# Reading an antibody interface on a Bacillales glyoxalase

The target is a glyoxalase from Bacillales, possibly a single domain of the full protein. The site is a mostly helical surface, formed by two stretches far apart in sequence and some neighbouring loop residues.

Target sequence: MELKHINLTVDNIGETREFLQTYFDFTLKTEAGKNPEVLLGKDGFILTLMQGKDVSYPKTFHIGFPQKSKEDVDNIHTSLKVAGYKVPDPKVTPHGYTFYIKAPGNFMIEVLAFI

The binder is an antibody Fv, which starts as: VH: EVQLVESGGGLVQPGGSLRLSCAASGFKVSINLMNWVRQAPGKGLEWVGEIQVKAKKGTTHYAESVKGRFTISRDDSKNSLYLQMNSLKTEDTAVYYCARVEFKRIDHKIIDAGFDPWGQGTTVTVSS VL: DIVMTQTPLSLSVTPGQPASISCKSSQSLVNDDGDNQLNWVLQKPGQSPQRLIYEASRRASGVPDRFSGSGSGTDFTLKISRVEAEDVGVYYCMQRYDLSTFGQGTKLEIK

Predicted structure:
């Protein structure tokens, strides 16, 4: 069996959806403004965004987007930084070359390349 | 490999309208600062305008010579940039190029590395 | 608007000899990081423009080291240490400090 669906509760569905569409290759499956909105990843992964209030996540909670190379990680980081997001520089860790960004929905996203 | 291809040029009478297209491959127009540049026959390069990344609400800026007549837009689903040209004048006759601003990572710093790539251009002729 | 002024507008050079092109801006091109927002662009005959130099002195990938850029603030120079036949074309300076504007261009020809 495969993990193919996650629901994330956010207090700003539209803003979080636009961020994911722009930088992480999601497509909106439902009409905009629905609760929940249904997003499809490039590989058919299903992400649902459900409306909540005052949403926060545990400090270590995150979702990951593995990339093929260090260059791909750097390209995404550059795009986010040029757009004005607060993004720490990528660094080498035991599990790869990685950086984190807080999404508009208050969850962390890890962008990494395995080395 | 990154590439830009312009299309939609042609012959149009003064006062007419034309829409140019610029198809991007190898990168997303939504996350890149995109520009139009033109070159009249036998003349130099002239900047026409820019459109900002989607996260900055796609804010546009224009050269004074085209302000109010030209509109830059993009279609993220087609990964394409557009230049809508209205109230065309004979002085708008030119080859029109689209170009991406490349931001490069050098020594832990992100810098504006100017225009790369450029498209091959599309020719607009405004003549009666 | 920032005005970019190039000199000379035309240059005829014997192969193997140096060439130098000046570019002046109507205001400083130094950004908040201390970097000069000045580019050099070449348009070879019948071709699209191509990037040569960015940030006044950084060569783009694939540009031969006989091309060098220098200057700061309002005064910039492009030098070609030994001109080759493939260097013919029109050279433009371009600012990226506030939107973008081009110089008039300098046509380089071989004698």
């Amino acid at each position: 069996m495969e993990l193919k669906h996650i629901n994330l509760t956010v207090d700003n569905i539209g803003e979080t959806r636009e961020f994911l569409q722009t930088y992480f290759d999601f497509t909106l499956k439902t009409e905009a403004g629905k609760n929940p909105e249904v997003l499809l990843g490039k590989d058919g992964f299903i992400l649902t965004l459900m409306q909540g209030k005052d949403v926060s996540y545990p400090k270590t909670f995150h979702i990951g987007f593995p990339q093929k190379s260090k260059e791909d990680v750097d390209n995404i980081h550059t795009s986010l930084k040029v757009a004005g997001y607060k993004v720490p520089d990528p660094k080498v860790t035991p599990h790869g070359y990685t950086f984190y960004i807080k999404a508009p929905g208050n969850f962390m996203i890890e962008v990494l390349a395995f080395i | 490999e990154v590439q830009l291809v312009e299309s939609g040029g042609g012959l149009v009478q003064p006062g007419g309208s034309l829409r140019l297209s610029c198809a991007a491959s190898g990168f997303k127009v939504s996350i890149n600062l995109m520009n139009w540049v033109r070159q009249a026959p036998g003349k130099g390069l002239e900047w026409v305008g820019e459109i900002q990344v989607k996260a900055k609400k796609g804010t546009t800026h224009y050269a004074e010579s085209v302000k109010g007549r030209f509109t830059i837009s993009r279609d993220d689903s087609k990964n394409s940039l557009y230049l809508q040209m209205n109230s065309l004048k004979t002085e708008d006759t030119a080859v029109y190029y689209c170009a991406r601003v490349e931001f490069k990572r050098i020594d832990h710093k992100i810098i504006d590395a100017g225009f790369d790539p450029w498209g091959q251009g599309t020719t607009v002729t405004v003549s009666s | 608007d920032i005005v970019m002024t190039q000199t000379p507008l035309s240059l005829s050079v014997t192969p193997g000899q140096p060439a130098s092109i000046s570019c002046k801006s109507s205001q400083s091109l130094v950004n908040d990081d201390g970097d000069n927002q000045l580019n050099w662009v070449l348009q070879k005959p019948g071709q699209s423009p191509q990037r040569l130099i960015y940030e006044a002195s950084r060569r783009a990938s694939g540009v031969p080291d006989r091309f060098s850029g220098s200057g700061s603030g309002t005064d910039f120079t492009l030098k070609i240490s030994r001109v080759e036949a493939e260097d013919v074309g029109v050279y433009y300076c371009m600012q990226r400090y506030d939107l973008s504007t081009f110089g008039q261009g300098t046509k380089l020809e071989i004698k």

Every structure here is predicted, and each outcome comes from scoring a modelled interface, with nothing measured. Residues are numbered sequentially along each chain, not by an antibody scheme.

The starting contacts come from the heavy-chain loops. CDR-H1 meets target Thr22, Tyr23 and Asp25, CDR-H2 lies against target Val82, Ala83 and Tyr85, and CDR-H3 follows the target helix from Asp74 to Val82. Each variant makes one mutation in the running best and is compared with it.

## CDR-H3 and CDR-H2 along the helices

Heavy-chain R105L ranks far worse than the starting design. In CDR-H3, Arg105 forms a salt bridge with target Asp74, hydrogen-bonds to target His77 and packs against both. Leucine offers neither charge nor side-chain hydrogen bonds, which may be why the model can no longer place the antibody with confidence.

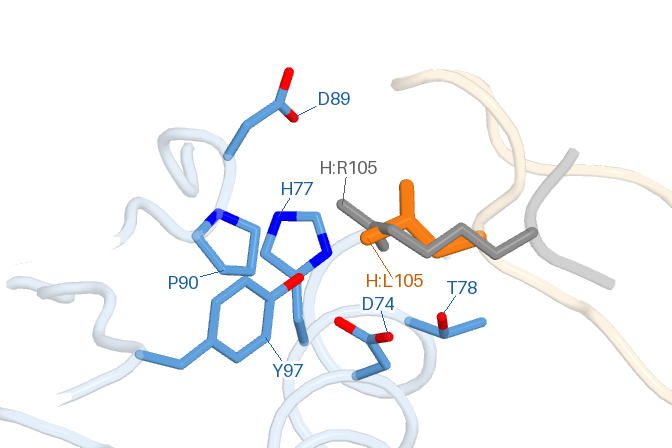
Heavy-chain R105L near target Asp74, His77 and Thr78, with the old side chain in gray, the new one in orange and target residues in blue. Throughout, dashed lines are the polar contacts of just the one model drawn; a bond that most other predictions lack is treated as absent in the text.

In CDR-H2, heavy-chain K54R ranks about the same and is not kept. Lys54 only grazes target Thr22. The arginine packs against target Glu18 but also comes close to the positive charge of target Arg17, so the two effects may cancel.

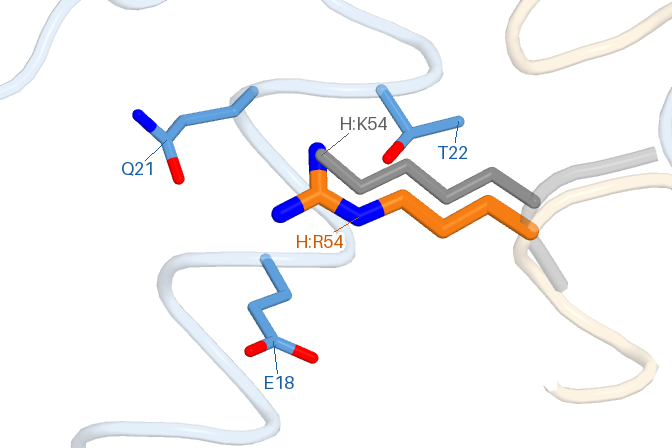
Heavy-chain K54R beside target Glu18, Gln21 and Thr22.

Heavy-chain H108T, in CDR-H3, leaves the ranking essentially unchanged. Neither histidine nor threonine holds a steady contact with the target, so there seems little at stake.

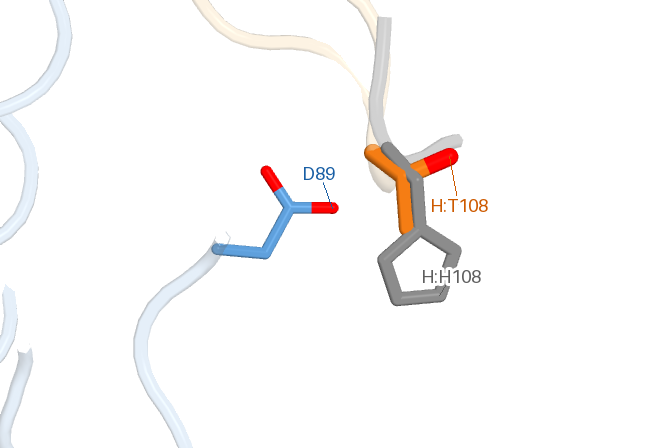
Heavy-chain H108T with target Asp89.

Nearby, heavy-chain I106E also comes out level. Replacing a hydrophobic side chain with an acid is a big chemical change, but neither residue consistently touches the target, even though Arg105 is next in the same loop.

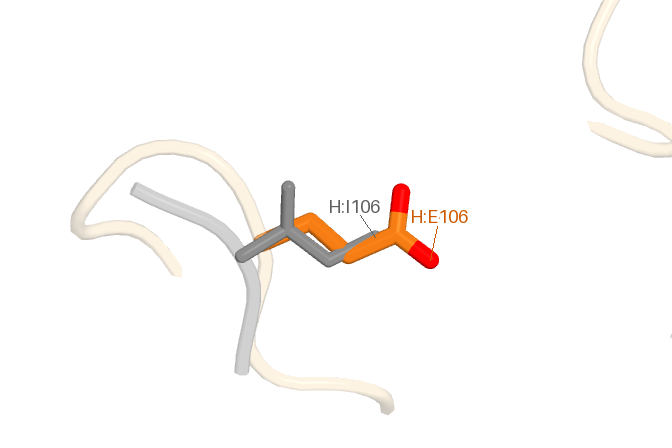
Heavy-chain I106E, with no target residue close enough to draw.

Heavy-chain A55W brings a large predicted loss. The methyl group of Ala55, in CDR-H2, rests against target Tyr85. With tryptophan there, no reliable binding arrangement emerges, suggesting that the indole ring is too big for the space.

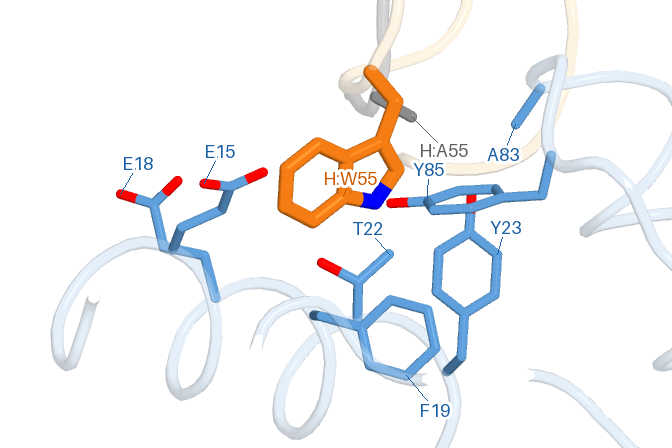
Heavy-chain A55W among target Phe19, Tyr23, Ala83 and Tyr85.

Back in CDR-H3, heavy-chain R105A ranks far worse. Alanine removes the group that pairs with target Asp74 and His77, and the modelled complex becomes uncertain. Since leucine also fares badly, the position probably needs arginine's charge and hydrogen bonding as well as its bulk.

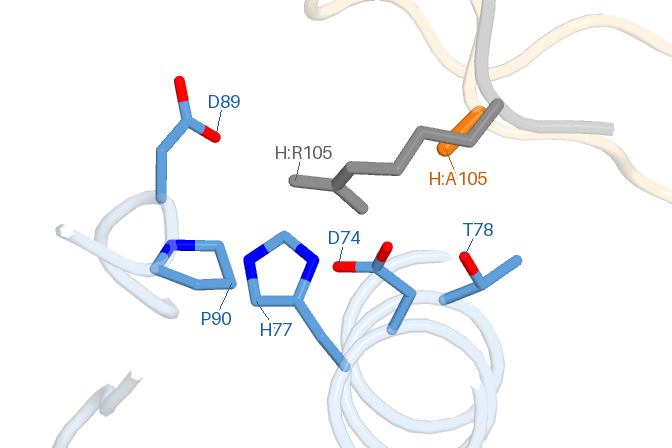
Heavy-chain R105A opposite target Asp74, His77 and Thr78.

Heavy-chain K56L is a predicted loss. Lys56, in CDR-H2, hydrogen-bonds to the backbone of target Val82 and lies against target Ala83. Leucine is shorter, branched and lacks the amine, any of which could explain why the antibody's placement becomes doubtful.

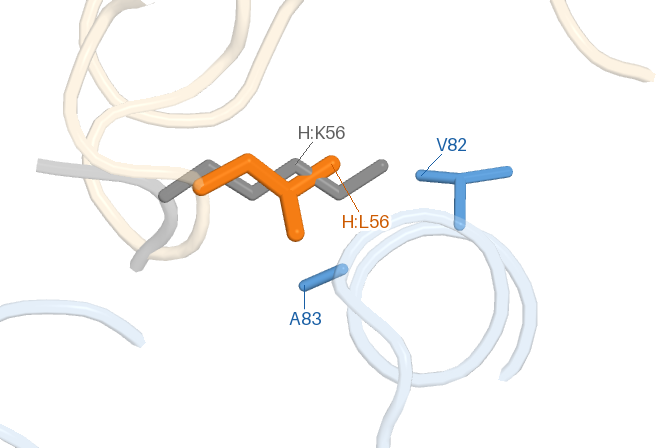
Heavy-chain K56L next to target Val82 and Ala83.

## CDR-H1 around target Thr22 and Tyr23

Heavy-chain S30E makes no real difference to the ranking. Ser30 only brushes target Thr22, whereas glutamate packs against it and adds a hydrogen bond. That bond may do no more than repay the cost of drawing a charged group away from water.

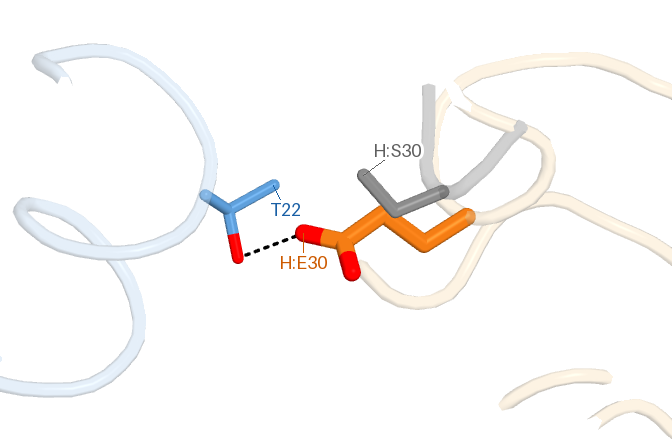
Heavy-chain S30E beside target Thr22.

The neutral counterpart, heavy-chain S30Q, ranks about the same too. Glutamine rests on target Thr22 without the hydrogen bond, so closer contact from this position appears to be worth little. The starting design is still the running best.

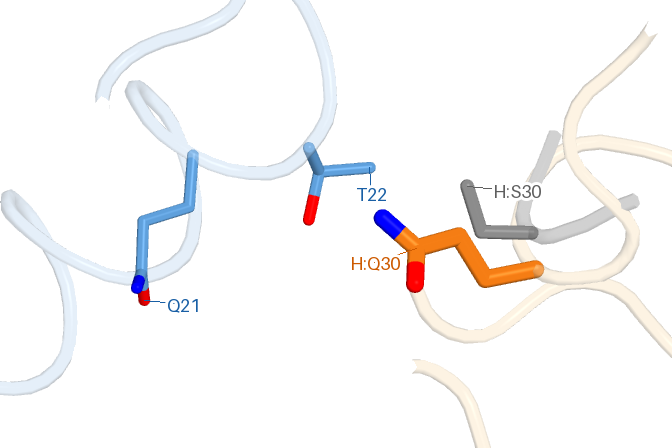
Heavy-chain S30Q with target Gln21 and Thr22.

One residue along, heavy-chain I31W gives a predicted gain and becomes the running best. Ile31 packs only against target Tyr23. Tryptophan keeps that contact, spreads onto target Thr22, Ile76 and Ser79, and hydrogen-bonds to the Thr22 backbone, while heavy-chain Lys28 gives up its own bond to that backbone. The likely advantage is a broad ring that spans both helical stretches and carries its own hydrogen-bond donor.

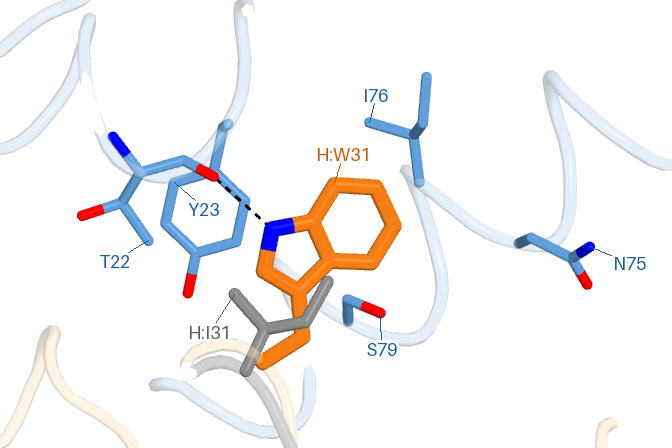
Heavy-chain I31W among target Thr22, Tyr23, Asn75, Ile76 and Ser79.

## CDR-H3 against target Thr78 and Lys81

Heavy-chain I110Q ranks far worse than the new running best. Ile110 packs against target Thr78 and Lys81, whereas the glutamine variant yields no trustworthy complex. Threonine and lysine are polar, but both have hydrocarbon portions, and these plausibly suit isoleucine better than an amide.

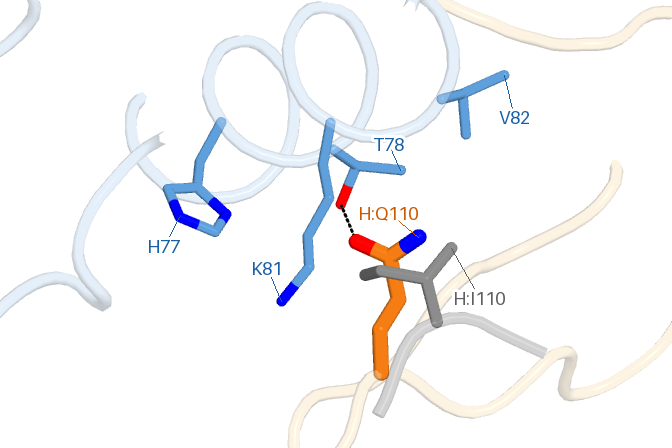
Heavy-chain I110Q facing target His77, Thr78, Lys81 and Val82.

## CDR-H2 between target Glu18 and Tyr85

Heavy-chain K54R, now made alongside Trp31, ranks better and is carried forward. Where lysine hardly reaches target Thr22, arginine packs against it, hydrogen-bonds to it and to target Gln21, and forms a salt bridge with target Glu18. Heavy-chain Ala55 loses its contact with target Tyr85.

The same mutation was neutral with isoleucine at heavy-chain position 31, the only difference between the two backgrounds. Trp31 may seat the antibody so that arginine's guanidinium group can engage these polar partners.

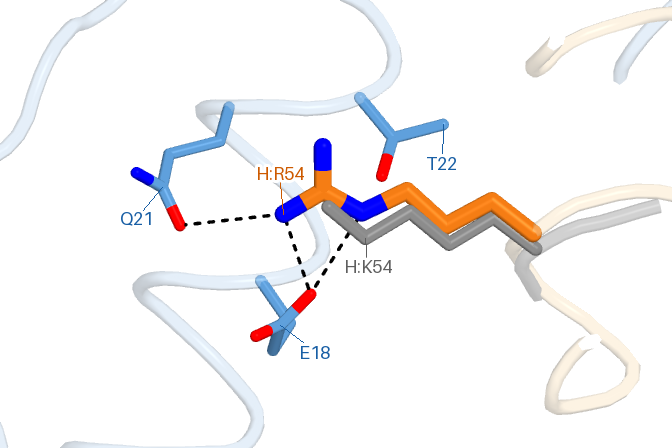
Heavy-chain K54R with target Glu18, Gln21 and Thr22.

Next door, heavy-chain A55I is a predicted loss. In the running best, Ala55 sits against target Tyr23, while isoleucine instead touches target Glu18, Phe19 and Tyr85. Wider contact does not guarantee a better fit. Together with the tryptophan result at this position, this suggests that a small side chain lets the loop sit more comfortably.

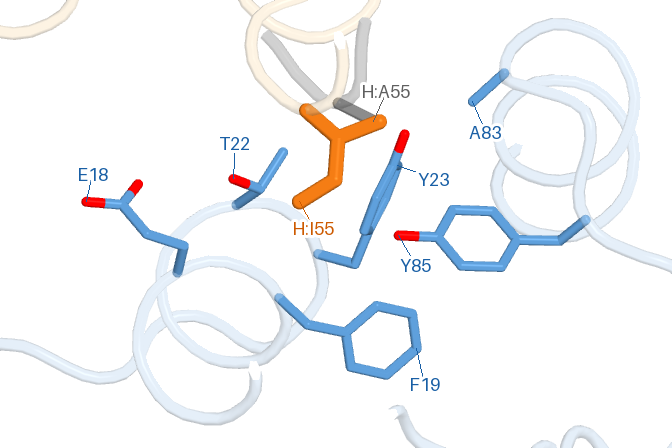
Heavy-chain A55I among target Glu18, Phe19, Tyr23 and Tyr85.

Reversing a charge with heavy-chain R54D produces a large predicted loss. Aspartate keeps a hydrogen bond to target Thr22 but gives up the packing there, the bond to target Gln21 and the salt bridge with target Glu18. A short acid is probably a poor partner for that glutamate. Heavy-chain Ala55 regains target Tyr85, which does not make up the difference.

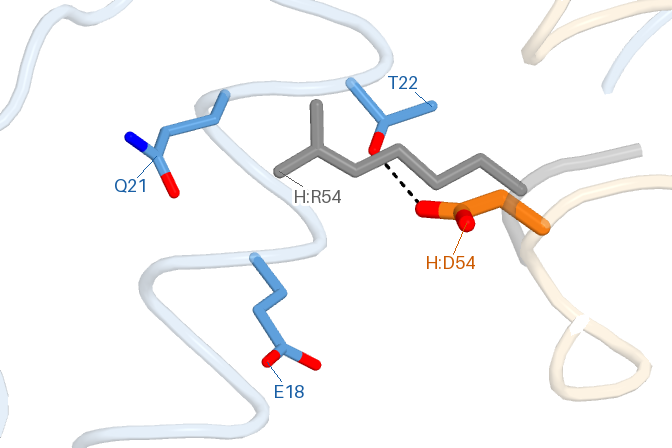
Heavy-chain R54D near target Glu18, Gln21 and Thr22.

## Hydrophobic positions in CDR-H3 and CDR-H1

Heavy-chain I110D ranks far worse. Ile110 leans on target Thr78 in the running best, and with aspartate the prediction fails to settle on a binding mode. An amide and an acid have now both fared badly here, which points to a need for nonpolar packing.

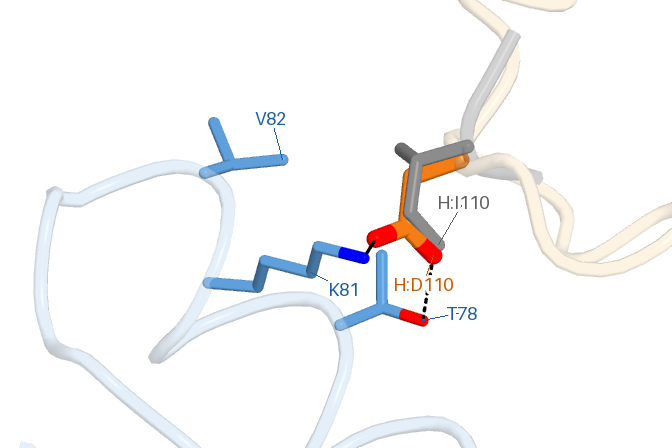
Heavy-chain I110D opposite target Thr78, Lys81 and Val82.

In CDR-H1, heavy-chain L33I brings a predicted gain and joins the running best. Neither leucine nor isoleucine makes lasting contact with the target, although heavy-chain Arg105 picks up a hydrogen bond to the backbone of target Asp74. The contacts at position 33 do not explain the result, but a shift in how the antibody's loops pack together is one possibility.

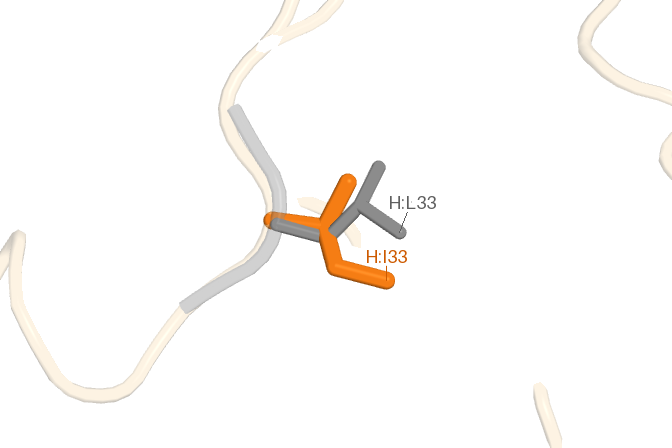
Heavy-chain L33I, with no target residue near enough to be shown.

The reversion heavy-chain W31I ranks far worse, so tryptophan stays. Isoleucine retains target Tyr23 but loses target Asn75, Ile76 and Ser79, along with the bond to the Thr22 backbone. Heavy-chain Lys28 recovers its bond to that backbone, and heavy-chain Ala55 returns to target Tyr85. Meanwhile, heavy-chain Arg54 loses its salt bridge with target Glu18 and its hold on Thr22, supporting the idea that it depends on Trp31.

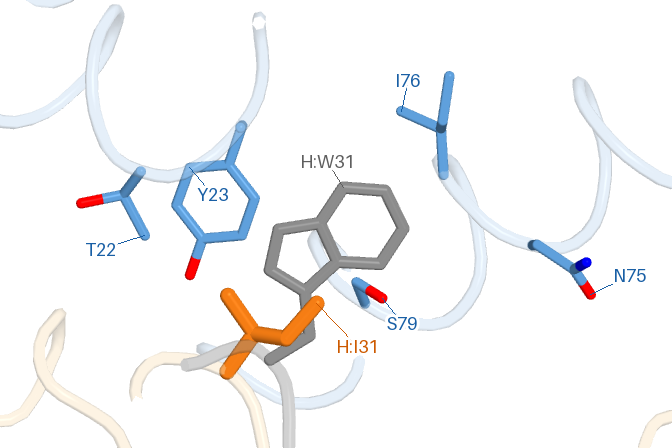
Heavy-chain W31I with target Thr22, Tyr23, Asn75, Ile76 and Ser79.

## The interface as a whole

The best design overall carries heavy-chain I31W, L33I and K54R. It ranks far better than the start, and its interface is predicted with confidence.

Final sequence: VH: EVQLVESGGGLVQPGGSLRLSCAASGFKVSWNIMNWVRQAPGKGLEWVGEIQVRAKKGTTHYAESVKGRFTISRDDSKNSLYLQMNSLKTEDTAVYYCARVEFKRIDHKIIDAGFDPWGQGTTVTVSS VL: DIVMTQTPLSLSVTPGQPASISCKSSQSLVNDDGDNQLNWVLQKPGQSPQRLIYEASRRASGVPDRFSGSGSGTDFTLKISRVEAEDVGVYYCMQRYDLSTFGQGTKLEIK

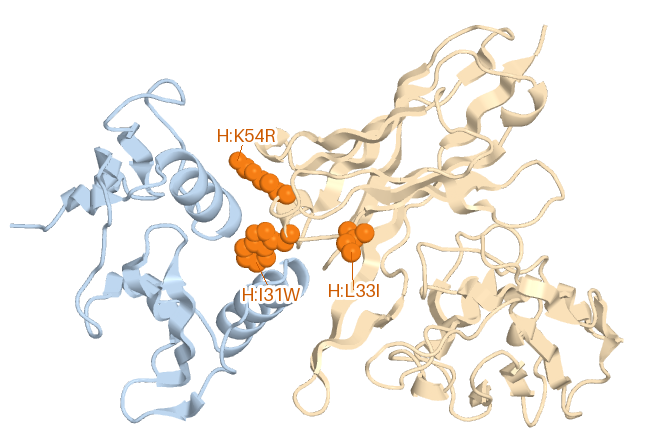
The whole final complex, with the target in pale blue, the binder in pale orange and the side chains that differ from the start as orange spheres.

The predictions favor a binder that bridges both helical stretches and meets an acidic residue on each with arginine. Heavy-chain Trp31 provides the bridge, reaching from target Thr22 and Tyr23 to Asn75, Ile76 and Ser79. Heavy-chain Arg105 engages target Asp74, His77 and Thr78, while heavy-chain Arg54 engages target Glu18, Gln21 and Thr22, a benefit seen only alongside Trp31.

Around these, the models prefer a heavy chain with hydrophobic isoleucine at 110, small alanine at 55, lysine at 56 and, apparently indirectly, isoleucine at 33. Heavy-chain Lys28, Val53 and Phe103 contact target Asp25, Ala83 and Val82 respectively, but no variant tests them. The mutations tried at heavy-chain positions 30, 106 and 108 matter little.

The heavy-chain changes that the predictions disfavor are nonpolar replacements at 105 or 56, added bulk at 55, an acid at 54, a polar or charged side chain at 110, and giving up the large aromatic ring at 31.